Changing a nanobody against ferrous iron transport protein A

The target is ferrous iron transport protein A, from unclassified Deltaproteobacteria.

Target sequence: MMKYTPLPTPTVTSNEPIELSSLSVGDAAVITSVIQDSTMRRLQALGFVPGTAIRVIRRAPLGDPTEYELRGTRISLRKNEARRIRIQLSA

Starting nanobody, numbered sequentially along the chain: QVQLVESGGGLVRTGGSLRLSCAASGSISGRNFMKWYRQAPGLQREWIATIDSKDQIYYASSVEGRFTGSRENEETVYLYLNNLEPEDTAVYYCEVLIFRRLKNYWGQGTQVTVSS

The two are predicted to dock like this:
């Protein structure tokens, strides 16, 4: 069986940022900010920068890591990495 | 359709400064993200800065403190390049992502050459 039951897209009705880690497979969003620290330089080099469109592709069987697509490339992040990235859902 | 045109590149000596501009055709009002990248010959394109139309500007650590972004109006942003060094030599590109459509557009680039 497959995922033809559409999941409702979360509607953000507040100004609070949403963490990338909270998105479901199939969601699309734009990165709005990234918490800057010494570990985040690698993510910047991989394209996780403000103003980048991103889509959730799949989640590993145990729920972590999650594979994302951005700029035509697929990259997996662990949940603790994705929590540092803020996004706005596209619709 | 949005077209972006970068300008302001040129040849400068080490320690010099330049102002790059990126101008969009037509209105790009609404939430958008105008980004600057650069690419030296044989290297990967490097993100430099993002100017969020809402209120924030972000910089790559490699240029923070030397480069400053700003927005003049809905169609035009700048990148001020200060204390330039030869490793800053590259083609500088502007990109805009229009939030509601998840649509991005690129400029053709402007050459910056820093001589020793």

Nothing here is measured at the bench: all structures and effects on binding are computed predictions.

1. What does Asp52Ile/Arg101Glu do to the starting nanobody? Prediction: a large loss. Neither Asp52 in the binder's CDR2 loop nor Arg101 in its CDR3 has a stable contact with the target, yet the mutant cannot be placed on the target reliably. The contacts do not explain this, and neither change can be blamed alone. The starting design remains the current lead.

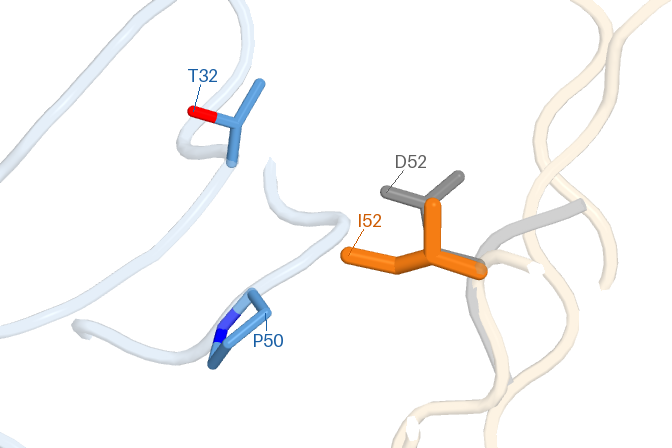
Asp52Ile overlaid on the starting pose near target Thr32 and Pro50, with the old side chain in gray, the new one in orange and target residues in blue. Dashes in these pictures mark polar contacts in a single prediction; the discussion ignores those that don't recur across predictions.

2. How does Phe99Ile, in CDR3, fare? Prediction: it underperforms in silico. The binder's Phe99 rests against target Val30, Gln88 and Ser90, while with isoleucine the binding geometry becomes uncertain. Both side chains are hydrophobic, so the reach and flat face of the ring probably matter.

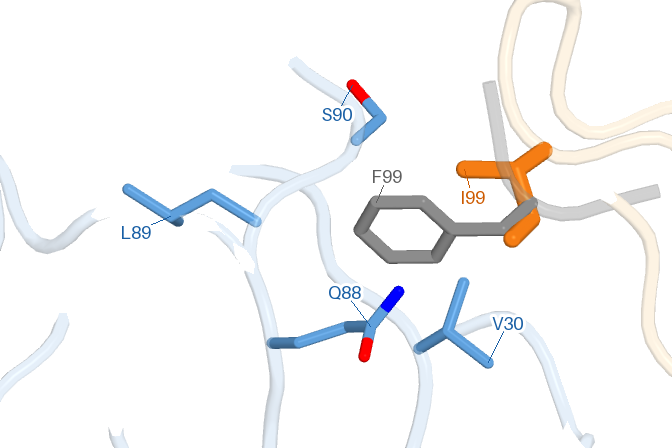
Phe99Ile with target Val30, Gln88, Leu89 and Ser90.

3. What about Arg31Tyr/Phe33Ile in CDR1? Prediction: the pair is expected to be very harmful. The binder's Arg31 only grazes target Thr32 and Gln88, whereas its Phe33 lies against target Val30, Thr32 and Gly51. No dependable complex emerges for the mutant. Losing the Phe33 ring seems the likelier cause, though the two changes are not separated.

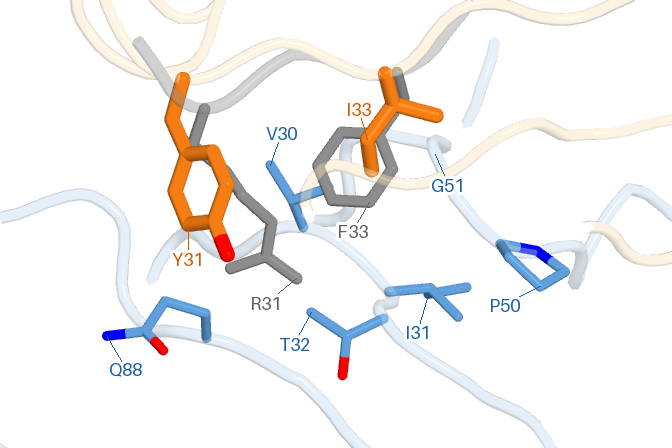
Arg31Tyr/Phe33Ile overlaid on the earlier pose, near target Val30, Thr32, Gly51 and Gln88.

4. What follows from Arg100Lys/Asn104Tyr in CDR3? Prediction: a gain, and the mutant becomes the current lead. Binder position 100 makes no lasting contact as either residue. Asn104 makes none either, but Tyr104 meets target Ala53 and Arg71 and hydrogen-bonds to the Ala53 backbone. The binder's Leu97 also picks up target Thr52. Tyrosine, with a ring for packing and a hydroxyl at its tip, is the plausible source of the gain, although it is not tested alone.

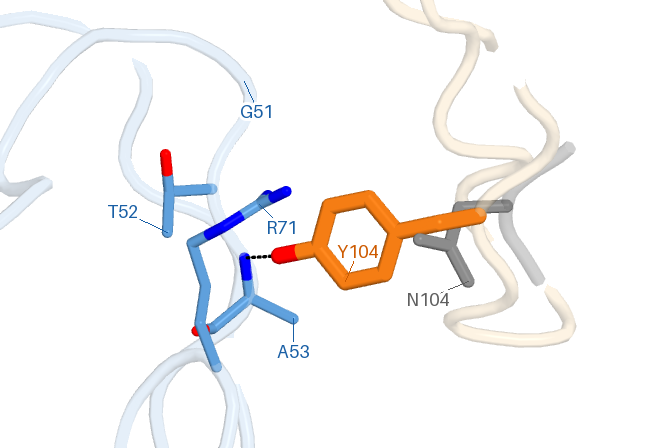
Asn104Tyr with target Gly51, Thr52, Ala53 and Arg71.

5. How does the design respond to Phe33Asn/Thr50Val? Prediction: it underperforms badly in silico. In the current lead, Phe33 covers target Val30 and Gly51, while Thr50 in CDR2 sits against target Pro50 and hydrogen-bonds to its backbone. Asparagine gives up the broad nonpolar face, and valine keeps threonine's shape without its hydroxyl. Either could explain why the mutant has no well-defined placement.

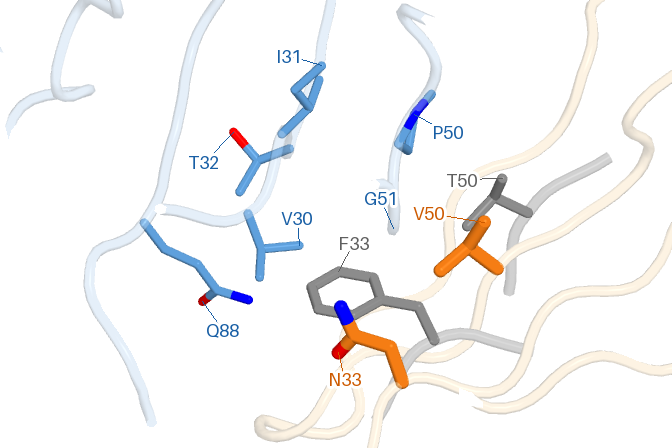
Phe33Asn/Thr50Val near target Val30, Thr32, Pro50 and Gly51.

6. What is the effect of Asp52Ile/Tyr58Ser in CDR2? Prediction: this mutant outperforms the current lead in silico and replaces it. Ile52 settles against target Thr32, whose methyl group may suit it better than it suits aspartate. Ser58 keeps the contact with target Pro50, but gives up tyrosine's contact with target Ser33 and its hydrogen bond to the Thr32 backbone. Elsewhere, binder Arg31 reaches target Gln88, and binder Tyr37 hydrogen-bonds to target Arg71. Since Asp52Ile also appears in mutant 1, suspicion there shifts toward Arg101Glu, though the surrounding sequence differs.

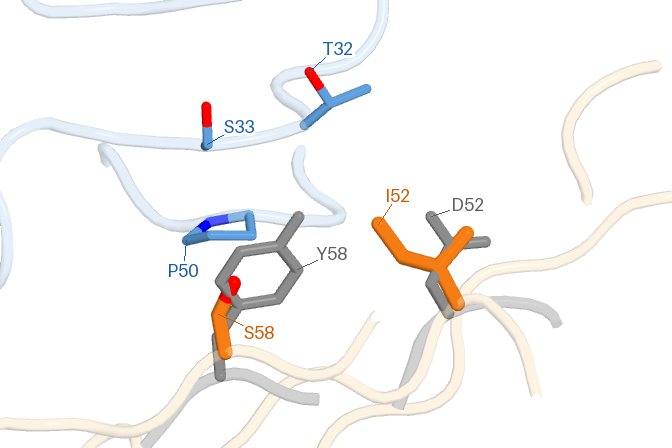
Asp52Ile/Tyr58Ser with target Thr32, Ser33 and Pro50.

7. What happens with Leu97Tyr/Leu102Ala in CDR3? Prediction: a large loss. The binder's Leu97 nestles among target Val30, Thr52 and Ala53, and tyrosine loses the Thr52 contact. Ala102 no longer reaches target Ser90, and the binder's unchanged Phe99 parts from target Gln88 and Ser90. A bulky ring at 97, a shortened side chain at 102, or both may shift the loop.

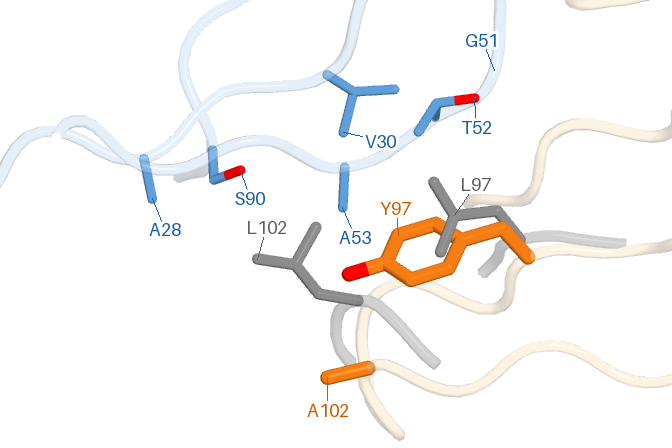
Leu97Tyr/Leu102Ala near target Val30, Thr52, Ala53 and Ser90.

8. And Leu97Tyr/Phe99Tyr? Prediction: these changes are modelled as very harmful. Tyr97 retains only target Ala53. The binder's Phe99 spans target Val30, Gln88, Leu89 and Ser90, but Tyr99 keeps just Val30. Hydrogen bonds from binder Lys35 to the target Gly51 backbone and from binder Tyr37 to target Arg71 disappear, and binder Leu102 leaves target Ser90. The added bulk and polarity seem to disturb the fit well beyond the changed sites.

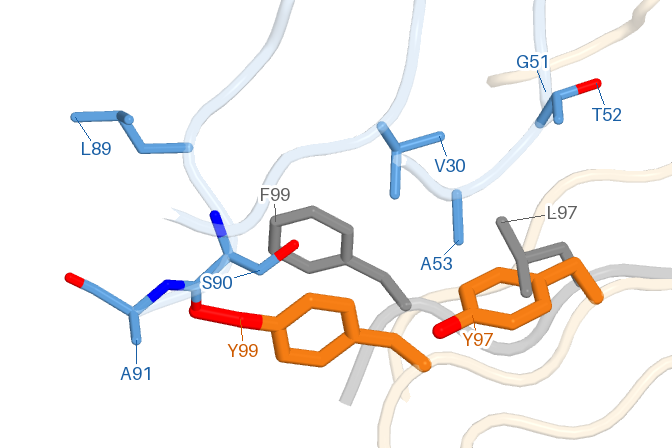
Leu97Tyr/Phe99Tyr near target Val30, Ala53, Leu89 and Ser90.

9. Where does Leu97Phe/Tyr104Phe leave the design? Prediction: far behind the current lead in silico. The mutant finds no convincing position on the target. Phe104 lacks the hydroxyl that can bond to the target's Ala53 backbone, and Phe97 may crowd the patch formed by target Val30, Thr52 and Ala53. Their shares of the loss are unknown.

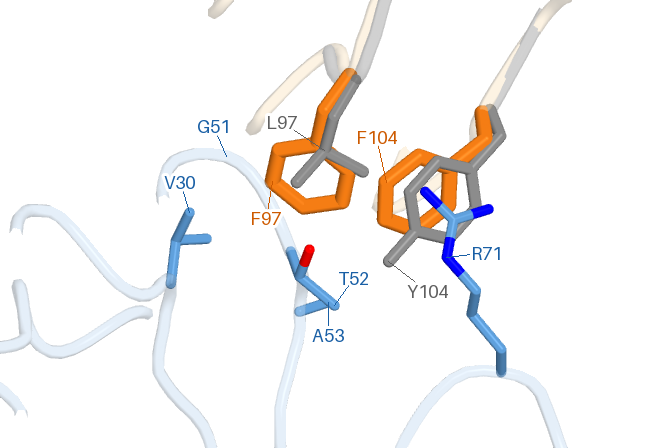
Leu97Phe/Tyr104Phe overlaid on the earlier pose, near target Val30, Thr52, Ala53 and Arg71.

10. What comes of Leu97Val/Phe99Gly? Prediction: a steep loss. Val97 merely brushes target Gly51, and Gly99 has no side chain to cover target Val30 or the stretch from Gln88 to Ser90. Binder Leu102 trades target Ser90 for Ala53, and binder Arg31 loses target Gln88. Stripping so much hydrophobic surface from CDR3 is the likely cause.

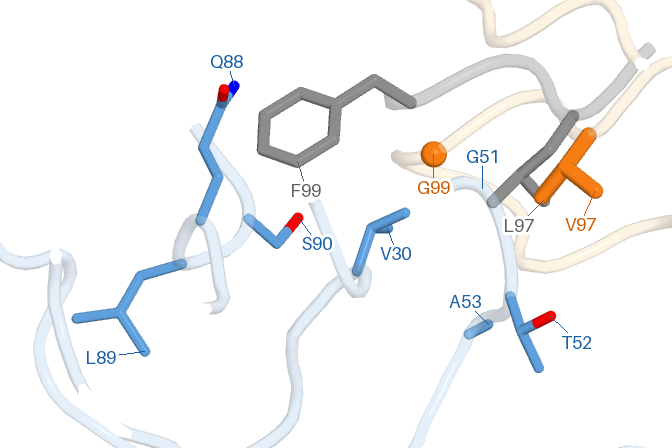
Leu97Val/Phe99Gly near target Val30, Gly51, Gln88 and Ser90.

11. How does Ser58Ile/Tyr59Glu in CDR2 compare? Prediction: harmless, with no clear gain, so the current lead stays. Ile58 touches target Pro50 as serine does. Binder residue 59 hydrogen-bonds to target Gln36 through its own backbone, which may be why glutamate can stand in for tyrosine. Binder Trp47 and Ser61 gain contact with target Gln36, while binder Arg31 loses target Gln88.

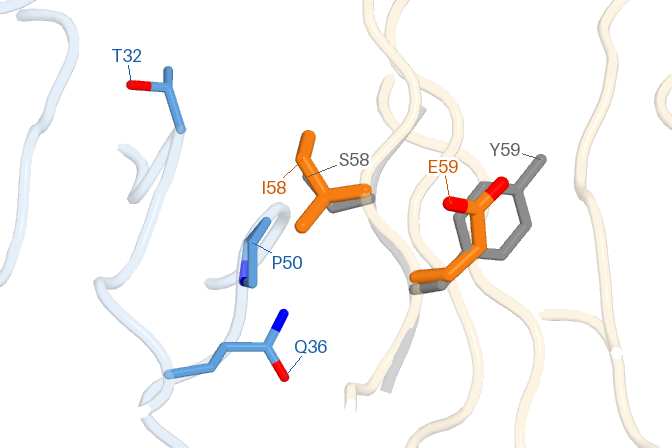
Ser58Ile/Tyr59Glu with target Thr32, Gln36 and Pro50.

12. What does Gln56Lys/Ser58Tyr do? Prediction: the mutant underperforms in silico. Gln56 in CDR2 skims target Thr32, and lysine makes no persistent contact. The restored Tyr58 lies against target Ser33 as well as Pro50, so extra contact does not guarantee a better design. The result agrees with mutant 6, but the new positive charge could equally be responsible.

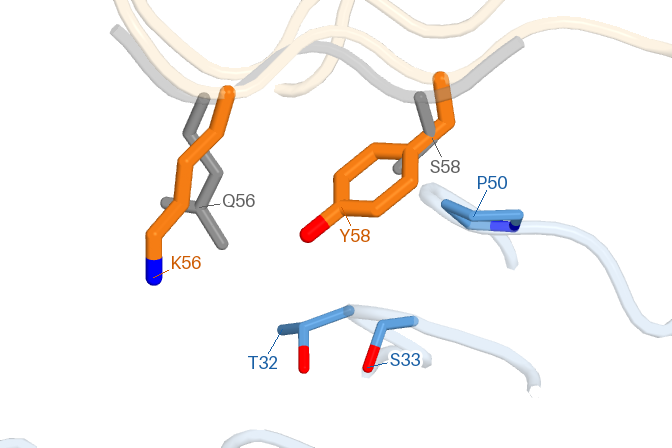
Gln56Lys/Ser58Tyr with target Thr32, Ser33 and Pro50.

13. What about Phe33Arg on its own? Prediction: a large loss. A flexible, charged side chain replaces the ring that covers target Val30 and Gly51, and the complex can no longer be modelled with confidence. Together with mutants 3 and 5, this suggests that the patch favors a flat, nonpolar partner, which can lie close over a glycine.

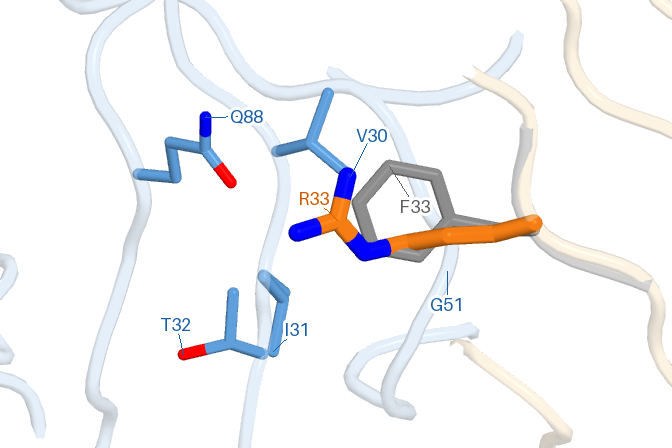
Phe33Arg overlaid on the earlier pose, near target Val30, Thr32 and Gly51.

14. How does Ile52His/Tyr104Trp turn out? Prediction: the pair is expected to be very harmful. His52 still meets target Thr32 and Trp104 still leans on target Arg71, but the hydrogen bond to the target's Ala53 backbone is gone. Binder Tyr37 also loses its bond to Arg71 and binder Arg31 leaves target Gln88, although binder Leu102 gains Ala53. The missing hydrogen bonds may account for the loss, but neither change is isolated.

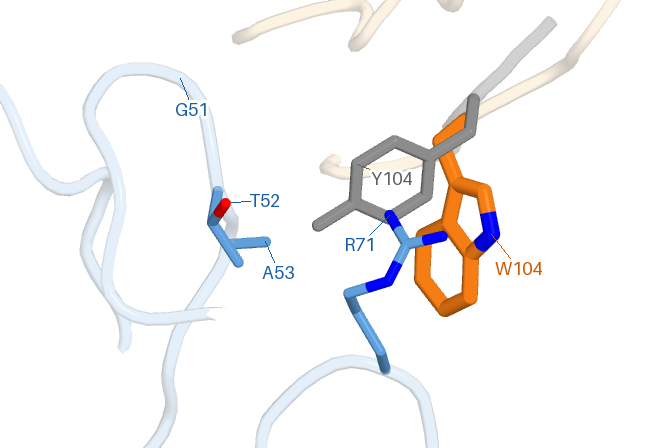
Tyr104Trp with target Gly51, Thr52, Ala53 and Arg71.

15. What results from Ser58Gly/Tyr59Leu? Prediction: a loss. Gly58 lets go of target Pro50, and the backbone hydrogen bond from binder residue 59 to target Gln36 fades to a faint touch. Binder Arg31 again loses target Gln88. Because mutant 11 tolerates other changes at both positions, glycine's flexibility is one possible cause, though leucine may contribute.

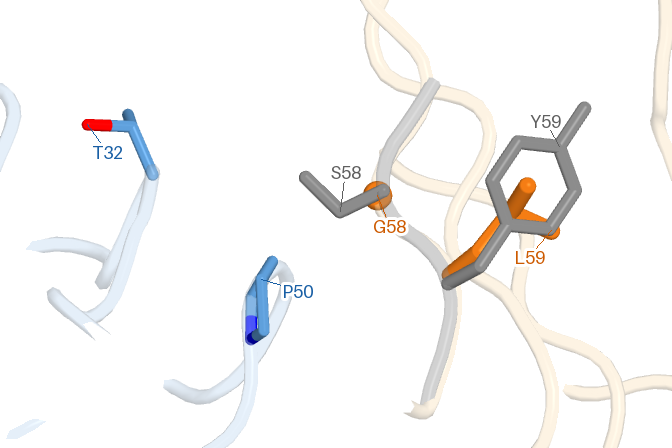
Ser58Gly/Tyr59Leu with target Thr32 and Pro50.

16. What is the effect of Gln56Glu alone? Prediction: the change is helpful, and the mutant becomes the current lead. Glutamine and glutamate both make only glancing contact with target Thr32, so the contacts do not explain the predicted gain. A longer-range preference for negative charge would fit both this result and the lysine in mutant 12, but that is an inference.

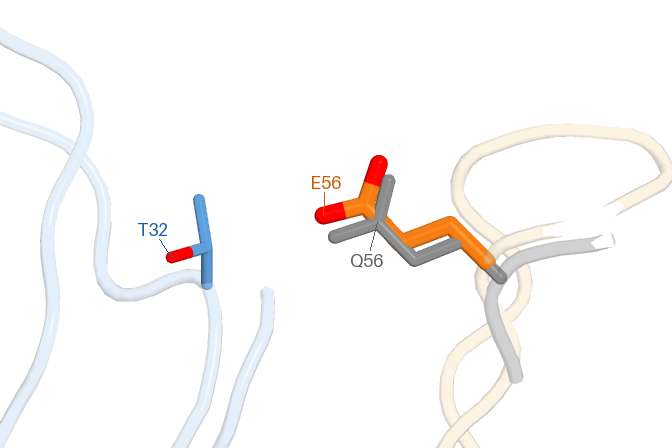
Gln56Glu beside target Thr32.

17. How does Leu97Ser fare? Prediction: it underperforms by a wide margin in silico. Ser97 forms a hydrogen bond to the target's Gly51 backbone but abandons target Val30, Thr52 and Ala53. Binder Arg31, Tyr37 and Phe99 also lose their links to target Gln88, Arg71 and Ser90, respectively. The new polar bond apparently cannot replace leucine's hydrophobic fit.

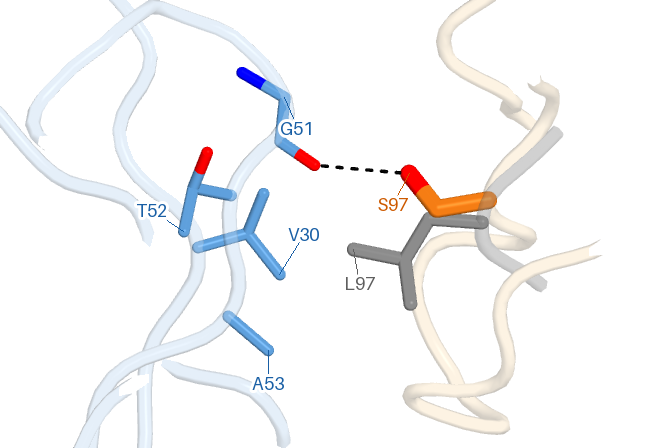
Leu97Ser with target Val30, Gly51, Thr52 and Ala53.

The best design overall is mutant 16, which carries Asp52Ile/Gln56Glu/Tyr58Ser/Arg100Lys/Asn104Tyr. It far outperforms the starting nanobody in silico, and its interface is predicted with confidence.

Final sequence: QVQLVESGGGLVRTGGSLRLSCAASGSISGRNFMKWYRQAPGLQREWIATIISKDEISYASSVEGRFTGSRENEETVYLYLNNLEPEDTAVYYCEVLIFKRLKYYWGQGTQVTVSS

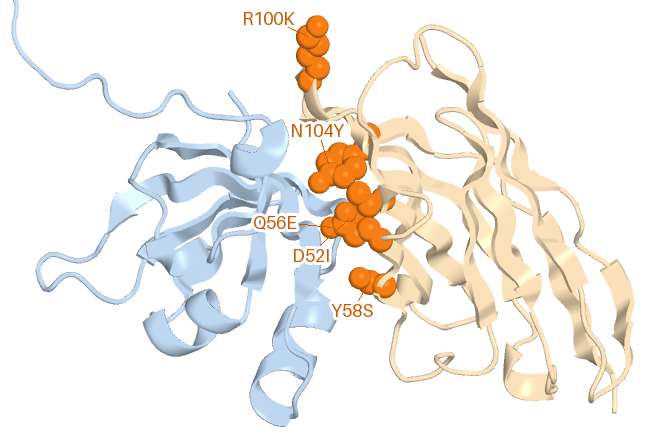
The whole final complex, with the target in pale blue, the binder in pale orange and side chains that differ from the start as orange spheres.

The predictions favor a binder that covers target Val30 and its neighbors with well-fitted hydrophobic side chains: Phe33 over target Gly51, Leu97 against target Thr52 and Ala53, and Phe99 reaching target Gln88 and Ser90. Every mutant that alters one of these binder residues does worse, including a single change at each.

Around that core, the favored design keeps hydrogen bonds to the target backbone, from binder Lys35 to Gly51, Thr50 to Pro50 and Tyr104 to Ala53. Target Arg71 meets the binder's Tyr104 ring, a hydrogen bond from Tyr37 and a salt bridge from Glu95. Lys35, Tyr37 and Glu95 are never varied, so their importance is inferred from the modelled contacts alone.

The binder's CDR2 offers more freedom. The predictions favor Ile52 beside target Thr32, together with Ser58 beside target Pro50, and glutamate at binder position 56; Ser58Ile/Tyr59Glu is tolerated. They argue against removing the ring at binder position 33 or 99 and against serine at 97. On the weaker evidence of paired changes, they also discourage valine or an aromatic ring at 97, glycine at 58, and phenylalanine or tryptophan in place of Tyr104.